# Shaping a minibinder against acylphosphatase

Target, an acylphosphatase from Zetaproteobacteria: MAEYPVKESSLLARIHGRVQGVSFRYYTQSQAVRLGLRGWVRNMPDGSVEACFAGNEAQITMMKQWLQQGPSYASVEHVEFSPTTLPERCSGFSIRY

Starting minibinder, 63 residues: SNEADRRPVSAARLEELRAFRRWALSAVLKPAAESPSGEIYPEDREDFENFDRLVRRKERLNQ

This is the structural model for those sequences.
């Protein structure tokens, strides 16, 4: 019997609210590094933040829960999640421009 | 609006904020060094300046 592959999943998140100008991207990067996630985060022209993160089920669940609140000085109103892919060459967690 | 912004924080929380400020500064300098101009990106400057202002306010409130 072949072994089942280890599940890694990737999510794209779009975070709405008062989330720019409040260091949201830096707190997201810090949280992602602490959890061991790969991916990136960026500000969007419409005032939202977009993040892509890949990891195991537990890491993904913890990041999803954290993003619903964000840092204490941000005001997260709504988060949209969708499945995505992240190239294997993306190591670490970066801020994109 | 920001009642939490007007209150002192614990000494431990203040040190946490100060540590995050040091980390955030290094996080904004790396992309700037890689940019064509060598300047800090405007949105990074905004984030850092707003956060630094918050930390300095908490330092004053905790005195």
């Amino acid at each position: 019997m072949a072994e089942y592959p280890v599940k890694e999943s990737s999510l794209l998140a779009r975070i709405h609210g008062r989330v720019q100008g409040v260091s949201f991207r830096y707190y997201t990067q810090s949280q992602a590094v602490r959890l061991g996630l790969r991916g990136w985060v960026r500000n969007m022209p419409d005032g939202s933040v977009e993040a892509c993160f890949a990891g195991n089920e537990a890491q993904i669940t913890m990041m999803k829960q954290w993003l619903q609140q964000g840092p204490s000085y941000a005001s997260v109103e709504h988060v949209e999640f969708s499945p995505t892919t992240l190239p294997e060459r993306c190591s670490g967690f970066s801020i994109r421009y | 609006s920001n009642e939490a912004d007007r209150r002192p924080v614990s000494a431990a929380r203040l040190e946490e904020l100060r540590a995050f400020r040091r980390w955030a500064l290094s996080a904004v300098l790396k992309p700037a060094a890689e940019s064509p101009s060598g300047e800090i990106y405007p949105e990074d400057r905004e984030d850092f300046e707003n956060f630094d202002r918050l930390v300095r306010r908490k330092e004053r409130l905790n005195q």

The site centers on a target helix carrying Arg25, Tyr26 and Tyr27, flanked by loop residues Gly21 to Ser23, Tyr73 and Tyr97. The binder's first helix lays mostly nonpolar side chains against Tyr26, while its second brings acidic ones to Arg25.

Every structure and outcome here comes from computer prediction, and none from a laboratory measurement. Replacements are always in the binder, and each step builds on the running best, initially the starting design.

## Around the target's Arg25, Tyr26 and Tyr97

Q: Should Asp44Glu/Phe51Met bind worse than the running best?

A: Yes, it is predicted to bind far worse. In the binder's second helix, Asp44 forms a salt bridge with target Arg25 and hydrogen-bonds to Tyr26 and Tyr97, while Phe51 rests against target Tyr27. The variant cannot be placed reliably. The longer glutamate may overshoot its partners, but either replacement could be responsible.

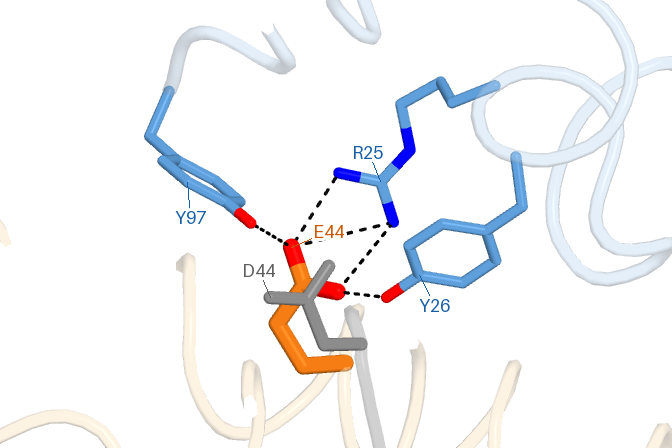
Asp44Glu is shown with the old side chain gray, the new one orange, and target Arg25, Tyr26 and Tyr97 blue. Each close-up shows one of several predicted models, with close polar atoms joined by dashes; the discussion ignores those that don't recur across predictions.

Q: Would Tyr41Ile strengthen the binder's modelled grip?

A: No, the modelled grip weakens greatly. Binder Tyr41, in the loop between the helices, leans on target Tyr97, and isoleucine leaves the binding mode uncertain. A short, branched side chain probably cannot reproduce the contact between two rings.

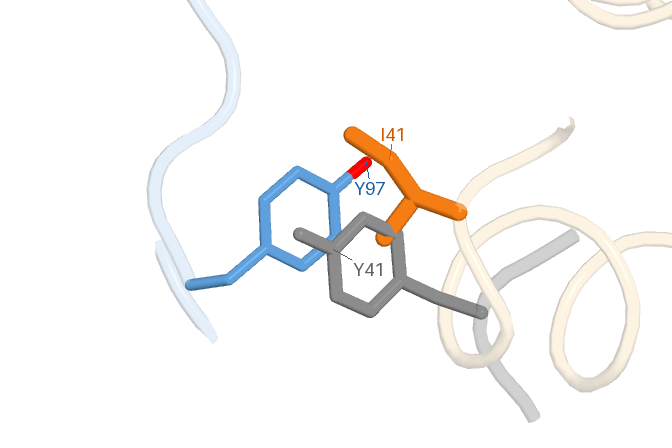
Tyr41Ile is shown beside target Tyr97.

Q: If we introduce Val28His, should we expect improvement?

A: No, expect a decline. Val28, in the binder's first helix, touches target Tyr26, whereas histidine yields no dependable complex. A larger, polar ring may fit this spot poorly.

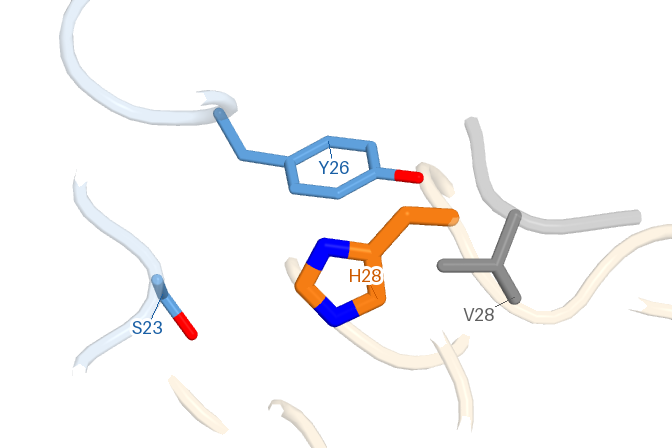
Val28His is shown with target Ser23 and Tyr26.

Q: Is Glu43Leu/Asn50Ser expected to bind worse than the running best?

A: Yes, far worse in the prediction. Binder Glu43 makes a salt bridge to target Arg25 and a hydrogen bond to target Asn43, and binder Asn50 bonds to the backbone of target Gly21. No clear arrangement emerges for the variant. Leucine cannot pair with a charge and serine may be too short, though their effects are not separated.

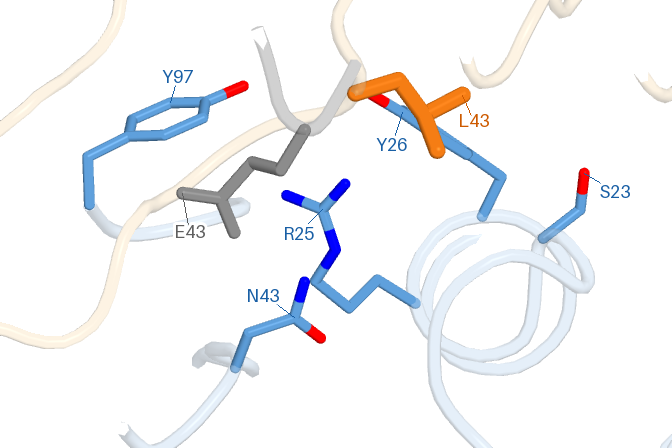
Glu43Leu is overlaid on the earlier pose, near target Arg25, Asn43 and Tyr97.

Q: Would Glu43Asn tighten the predicted hold on the target?

A: No, the predicted hold is much weaker, and the binder's placement is uncertain. Asparagine can still hydrogen-bond, so polarity alone seems insufficient: pairing with target Arg25 likely takes glutamate's charge, its reach, or both.

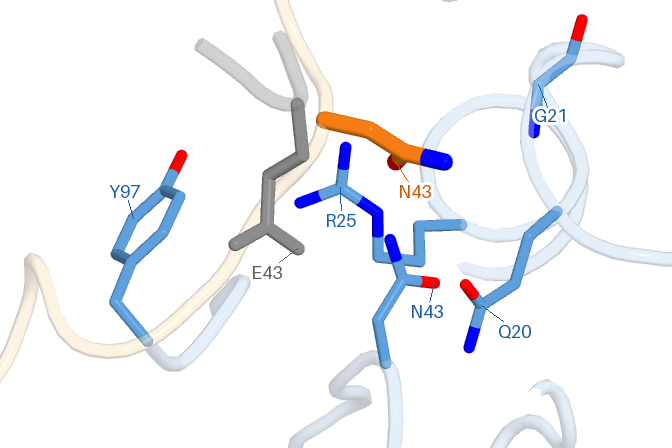
Glu43Asn is overlaid on the earlier pose, near target Gly21, Arg25 and Asn43.

Q: Should we expect Phe20Leu to improve the binder?

A: No, expect a steep decline. Phe20, in the binder's first helix, lies against both Tyr26 and Tyr27 of the target. Leucine gives no trustworthy fit, suggesting that a smaller nonpolar side chain cannot span the two rings.

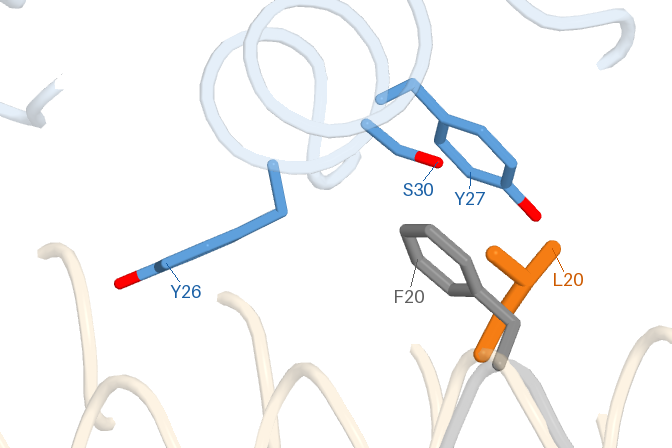
Phe20Leu is overlaid on the earlier pose, with target Tyr26, Tyr27 and Ser30.

Q: Should Arg13Asp/Glu43Lys bind worse than the running best?

A: Yes, computed binding is far worse, with no settled position on the target. Binder Arg13 only grazes target Ser72 and Tyr73, while Glu43 pairs with target Arg25. Lysine would bring like charges together there, a plausible cause, although Asp13 may contribute.

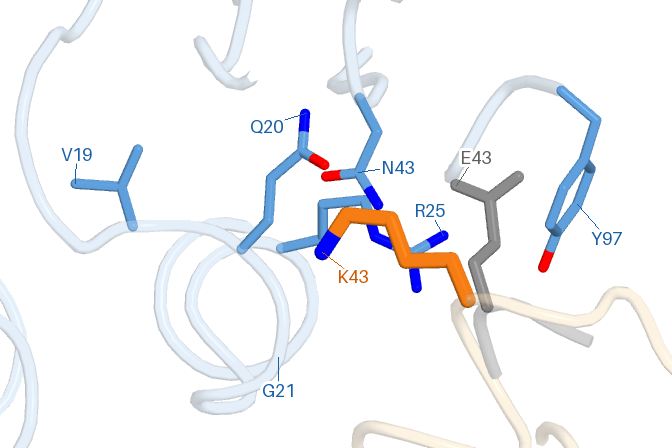
Glu43Lys is overlaid on the earlier pose, near target Arg25, Asn43 and Tyr97.

## The target's loop tyrosines, Tyr73 and Tyr97

Q: Would Asp5Glu strengthen the modelled grip?

A: Yes, it strengthens predicted binding, and Glu5 joins the running best. In the binder's opening loop, Asp5 hardly reaches target Tyr73, whereas Glu5 settles against it. The charge is unchanged, so the extra methylene probably supplies useful reach.

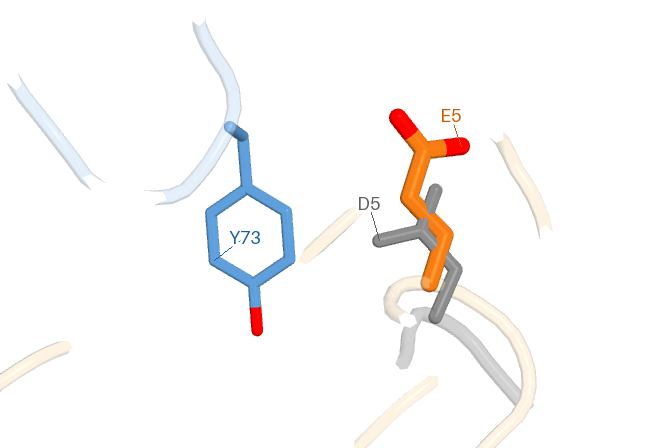
Asp5Glu is shown beside target Tyr73.

Q: If we introduce Pro31His/Glu46Asn, should the binder improve?

A: Yes, a large improvement is expected, and both replacements carry forward. In the binder's first helix, Pro31 touches only target Tyr97. His31 hydrogen-bonds to target Tyr26 and Tyr97 and nestles against both, as well as Ile95.

Meanwhile, binder Asn46 keeps only a trace of Glu46's contact with target Gly21, and binder Trp23 and Asp47 lose touch with target Gln29 and Tyr26, respectively. Histidine's polar ring suits tyrosine hydroxyls and may explain the gain, but neither replacement is tested alone.

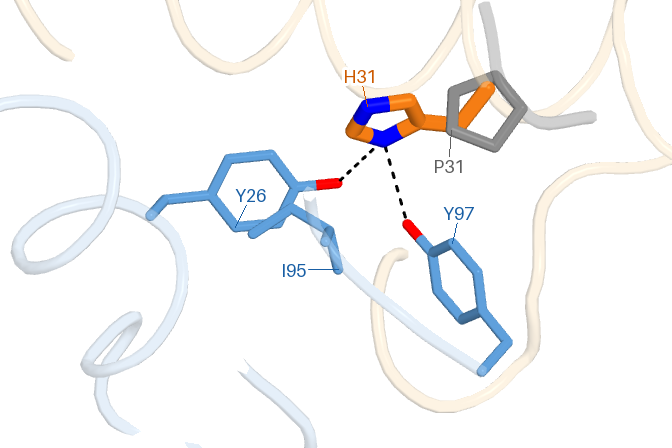
Pro31His is shown with target Tyr26, Ile95 and Tyr97.

Q: Is Tyr41Arg predicted to bind worse than the running best?

A: Yes, predicted binding falls sharply. The binder gives up its ring against target Tyr97, and no reliable complex results. Arginine can stack on aromatic rings, yet it fares poorly like isoleucine, hinting that tyrosine's shape matters.

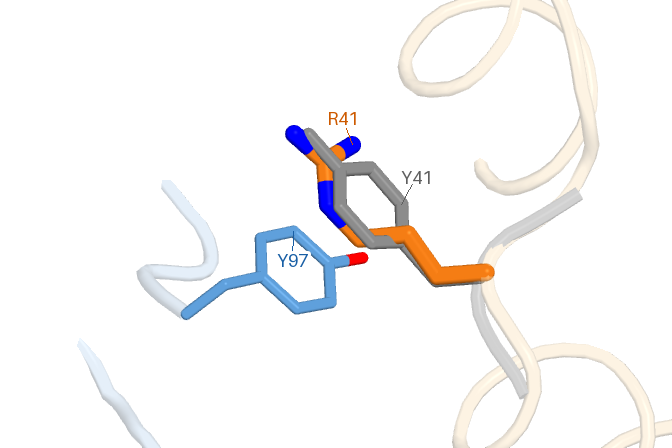
Tyr41Arg is shown beside target Tyr97.

## The polar network at the target's Tyr26

Q: Would Asp44Val/Phe51Lys strengthen the computed grip?

A: No, the computed grip is far weaker, and the variant has no well-defined placement. Valine cannot make Asp44's polar bonds to target Arg25, Tyr26 and Tyr97, and lysine puts a charge where Phe51 meets target Tyr27. Either could be costly.

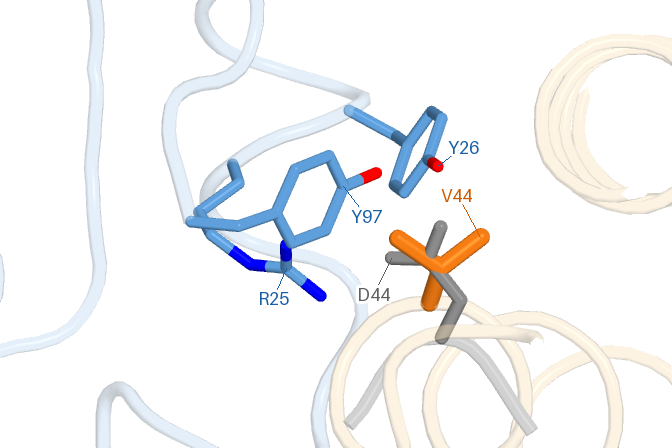
Asp44Val is overlaid on the earlier pose, with target Arg25, Tyr26 and Tyr97.

Q: Should we expect a gain from Asn2Gln/Asp44Met?

A: No, expect a large decline, with the complex left uncertain. Asn2, in the binder's opening loop, merely brushes target Arg18, so losing Asp44's salt bridge and hydrogen bonds is the likelier cause. Asp44 is never replaced alone, however.

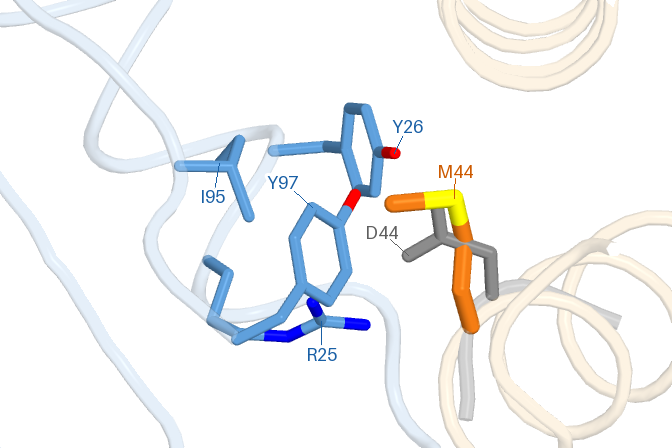
Asp44Met is overlaid on the earlier pose, with target Arg25, Tyr26, Ile95 and Tyr97.

Q: Should His31Ile/Tyr41Glu bind worse than the running best?

A: Yes, it is predicted to bind far worse, and its new contacts cannot be trusted. Isoleucine cannot offer His31's hydrogen bonds to target Tyr26 and Tyr97, and glutamate lacks Tyr41's ring. Both original residues meet target Tyr97, so both losses may matter.

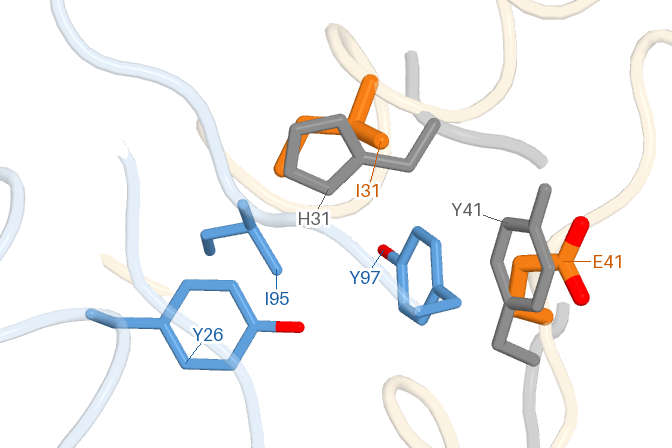
His31Ile/Tyr41Glu is shown with target Tyr26, Ile95 and Tyr97.

## The binder's opening loop and first helix

Q: Would Glu5Asp/Val28Ile tighten the modelled hold?

A: No, the modelled hold loosens greatly. Binder Asp5 again only skims target Tyr73, while Ile28 touches target Tyr26 as valine does. Undoing the earlier gain probably accounts for some of the loss. Isoleucine's bulk may add to it, but the contacts do not explain its full size.

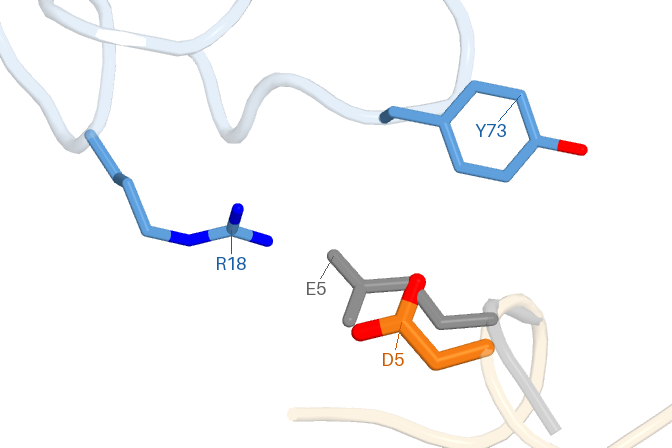
Glu5Asp is shown with target Arg18 and Tyr73.

Q: If we introduce Arg13Glu, should we expect improvement?

A: No, expect no meaningful change, so the running best stays. Binder Arg13 has only glancing contact with target Ser72 and Tyr73, and Glu13 has none that persists. This position seems too peripheral for the charge reversal to matter.

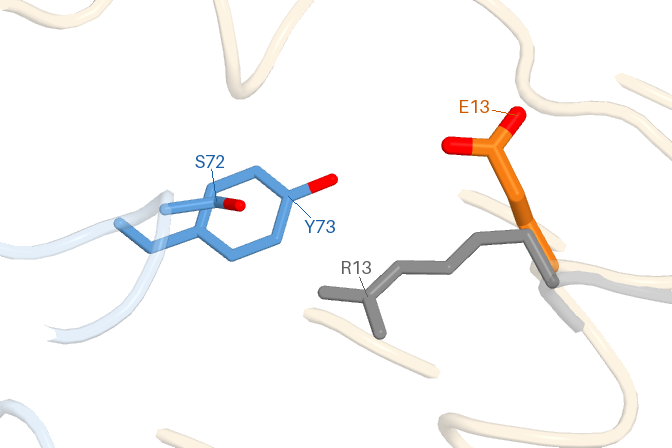
Arg13Glu is shown with target Ser72 and Tyr73.

Q: Is Phe20Met expected to bind worse than the running best?

A: Yes, predicted binding is far worse, and the binder shifts. Met20 keeps target Tyr27 but trades Tyr26 for Tyr73. Binder Trp23 gains target Tyr27, and binder Phe51 gains target Val22 and Tyr73.

In exchange, binder Glu5 leaves target Tyr73, and target Tyr26 loses both its contact with Val28 and its hydrogen bond with His31. Together with the leucine result, this suggests that phenylalanine's ring holds the helix in register.

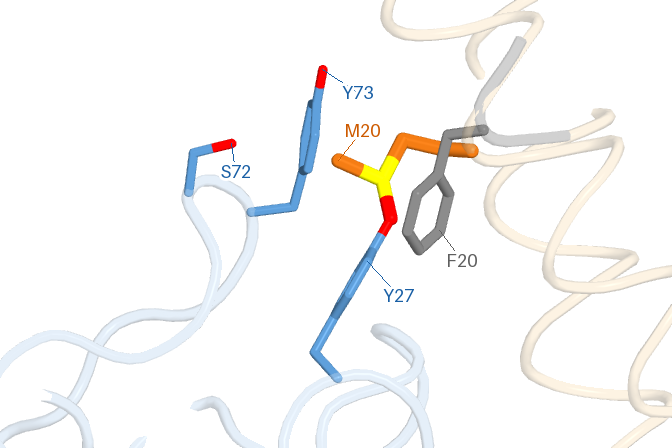
Phe20Met is shown with the old binder overlaid on the new pose, near target Tyr27, Ser72 and Tyr73.

Q: Would Arg13Glu/Ala24Met strengthen the predicted grip?

A: Yes, predicted binding strengthens, and both replacements are kept. Binder Ala24 makes no lasting target contact, whereas the long, flexible Met24 reaches target Ser23 and Tyr26. Binder Glu13 just grazes target Tyr73. Because Arg13Glu alone changes little, the gain probably comes from methionine filling unused space.

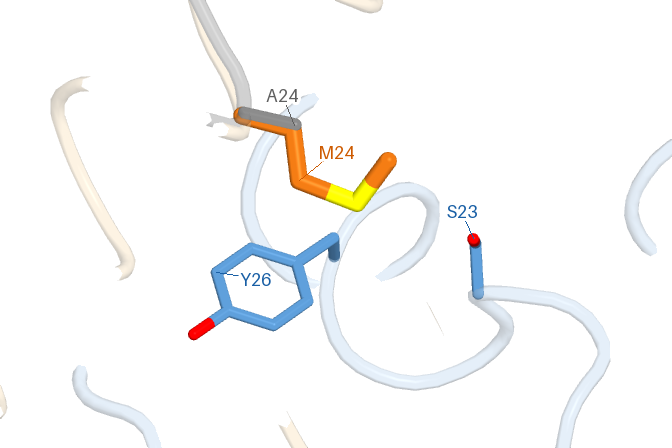
Ala24Met is shown with target Ser23 and Tyr26.

## The whole interface

The best design overall carries Asp5Glu/Arg13Glu/Ala24Met/Pro31His/Glu46Asn. Its interface is modelled with confidence, and it is predicted to bind far better than the start.

Its sequence: SNEAERRPVSAAELEELRAFRRWMLSAVLKHAAESPSGEIYPEDRNDFENFDRLVRRKERLNQ

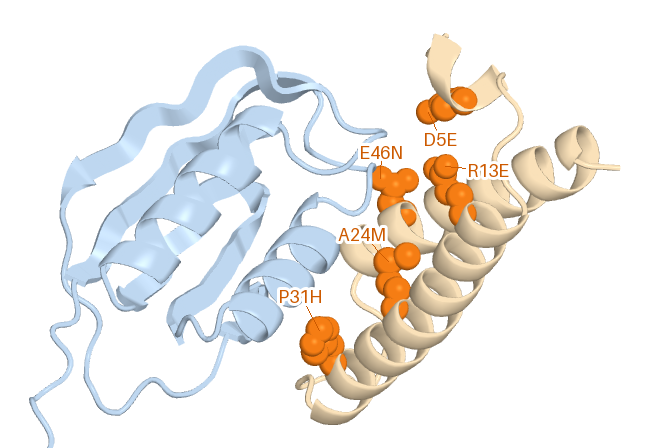
The final complex shows the target in pale blue and the binder in pale orange, with side chains that differ from the start as orange spheres.

The predictions favor a binder that surrounds the target's tyrosines. That means an aromatic Phe20 across target Tyr26 and Tyr27, a long nonpolar Met24 and compact Val28 against Tyr26, and Tyr41 beside target Tyr97. They also favor a hydrogen-bonding His31, introduced together with Asn46, and a Glu5 long enough to reach target Tyr73.

Around target Arg25, the favored design keeps acidic Glu43, Asp44 and Asp47. The evidence is direct for Glu43, comes from paired replacements for Asp44, and rests on contacts alone for Asp47. The predictions argue against neutralizing or reversing this acidic patch, removing the rings at binder positions 20 and 41, and probably against enlarging Val28.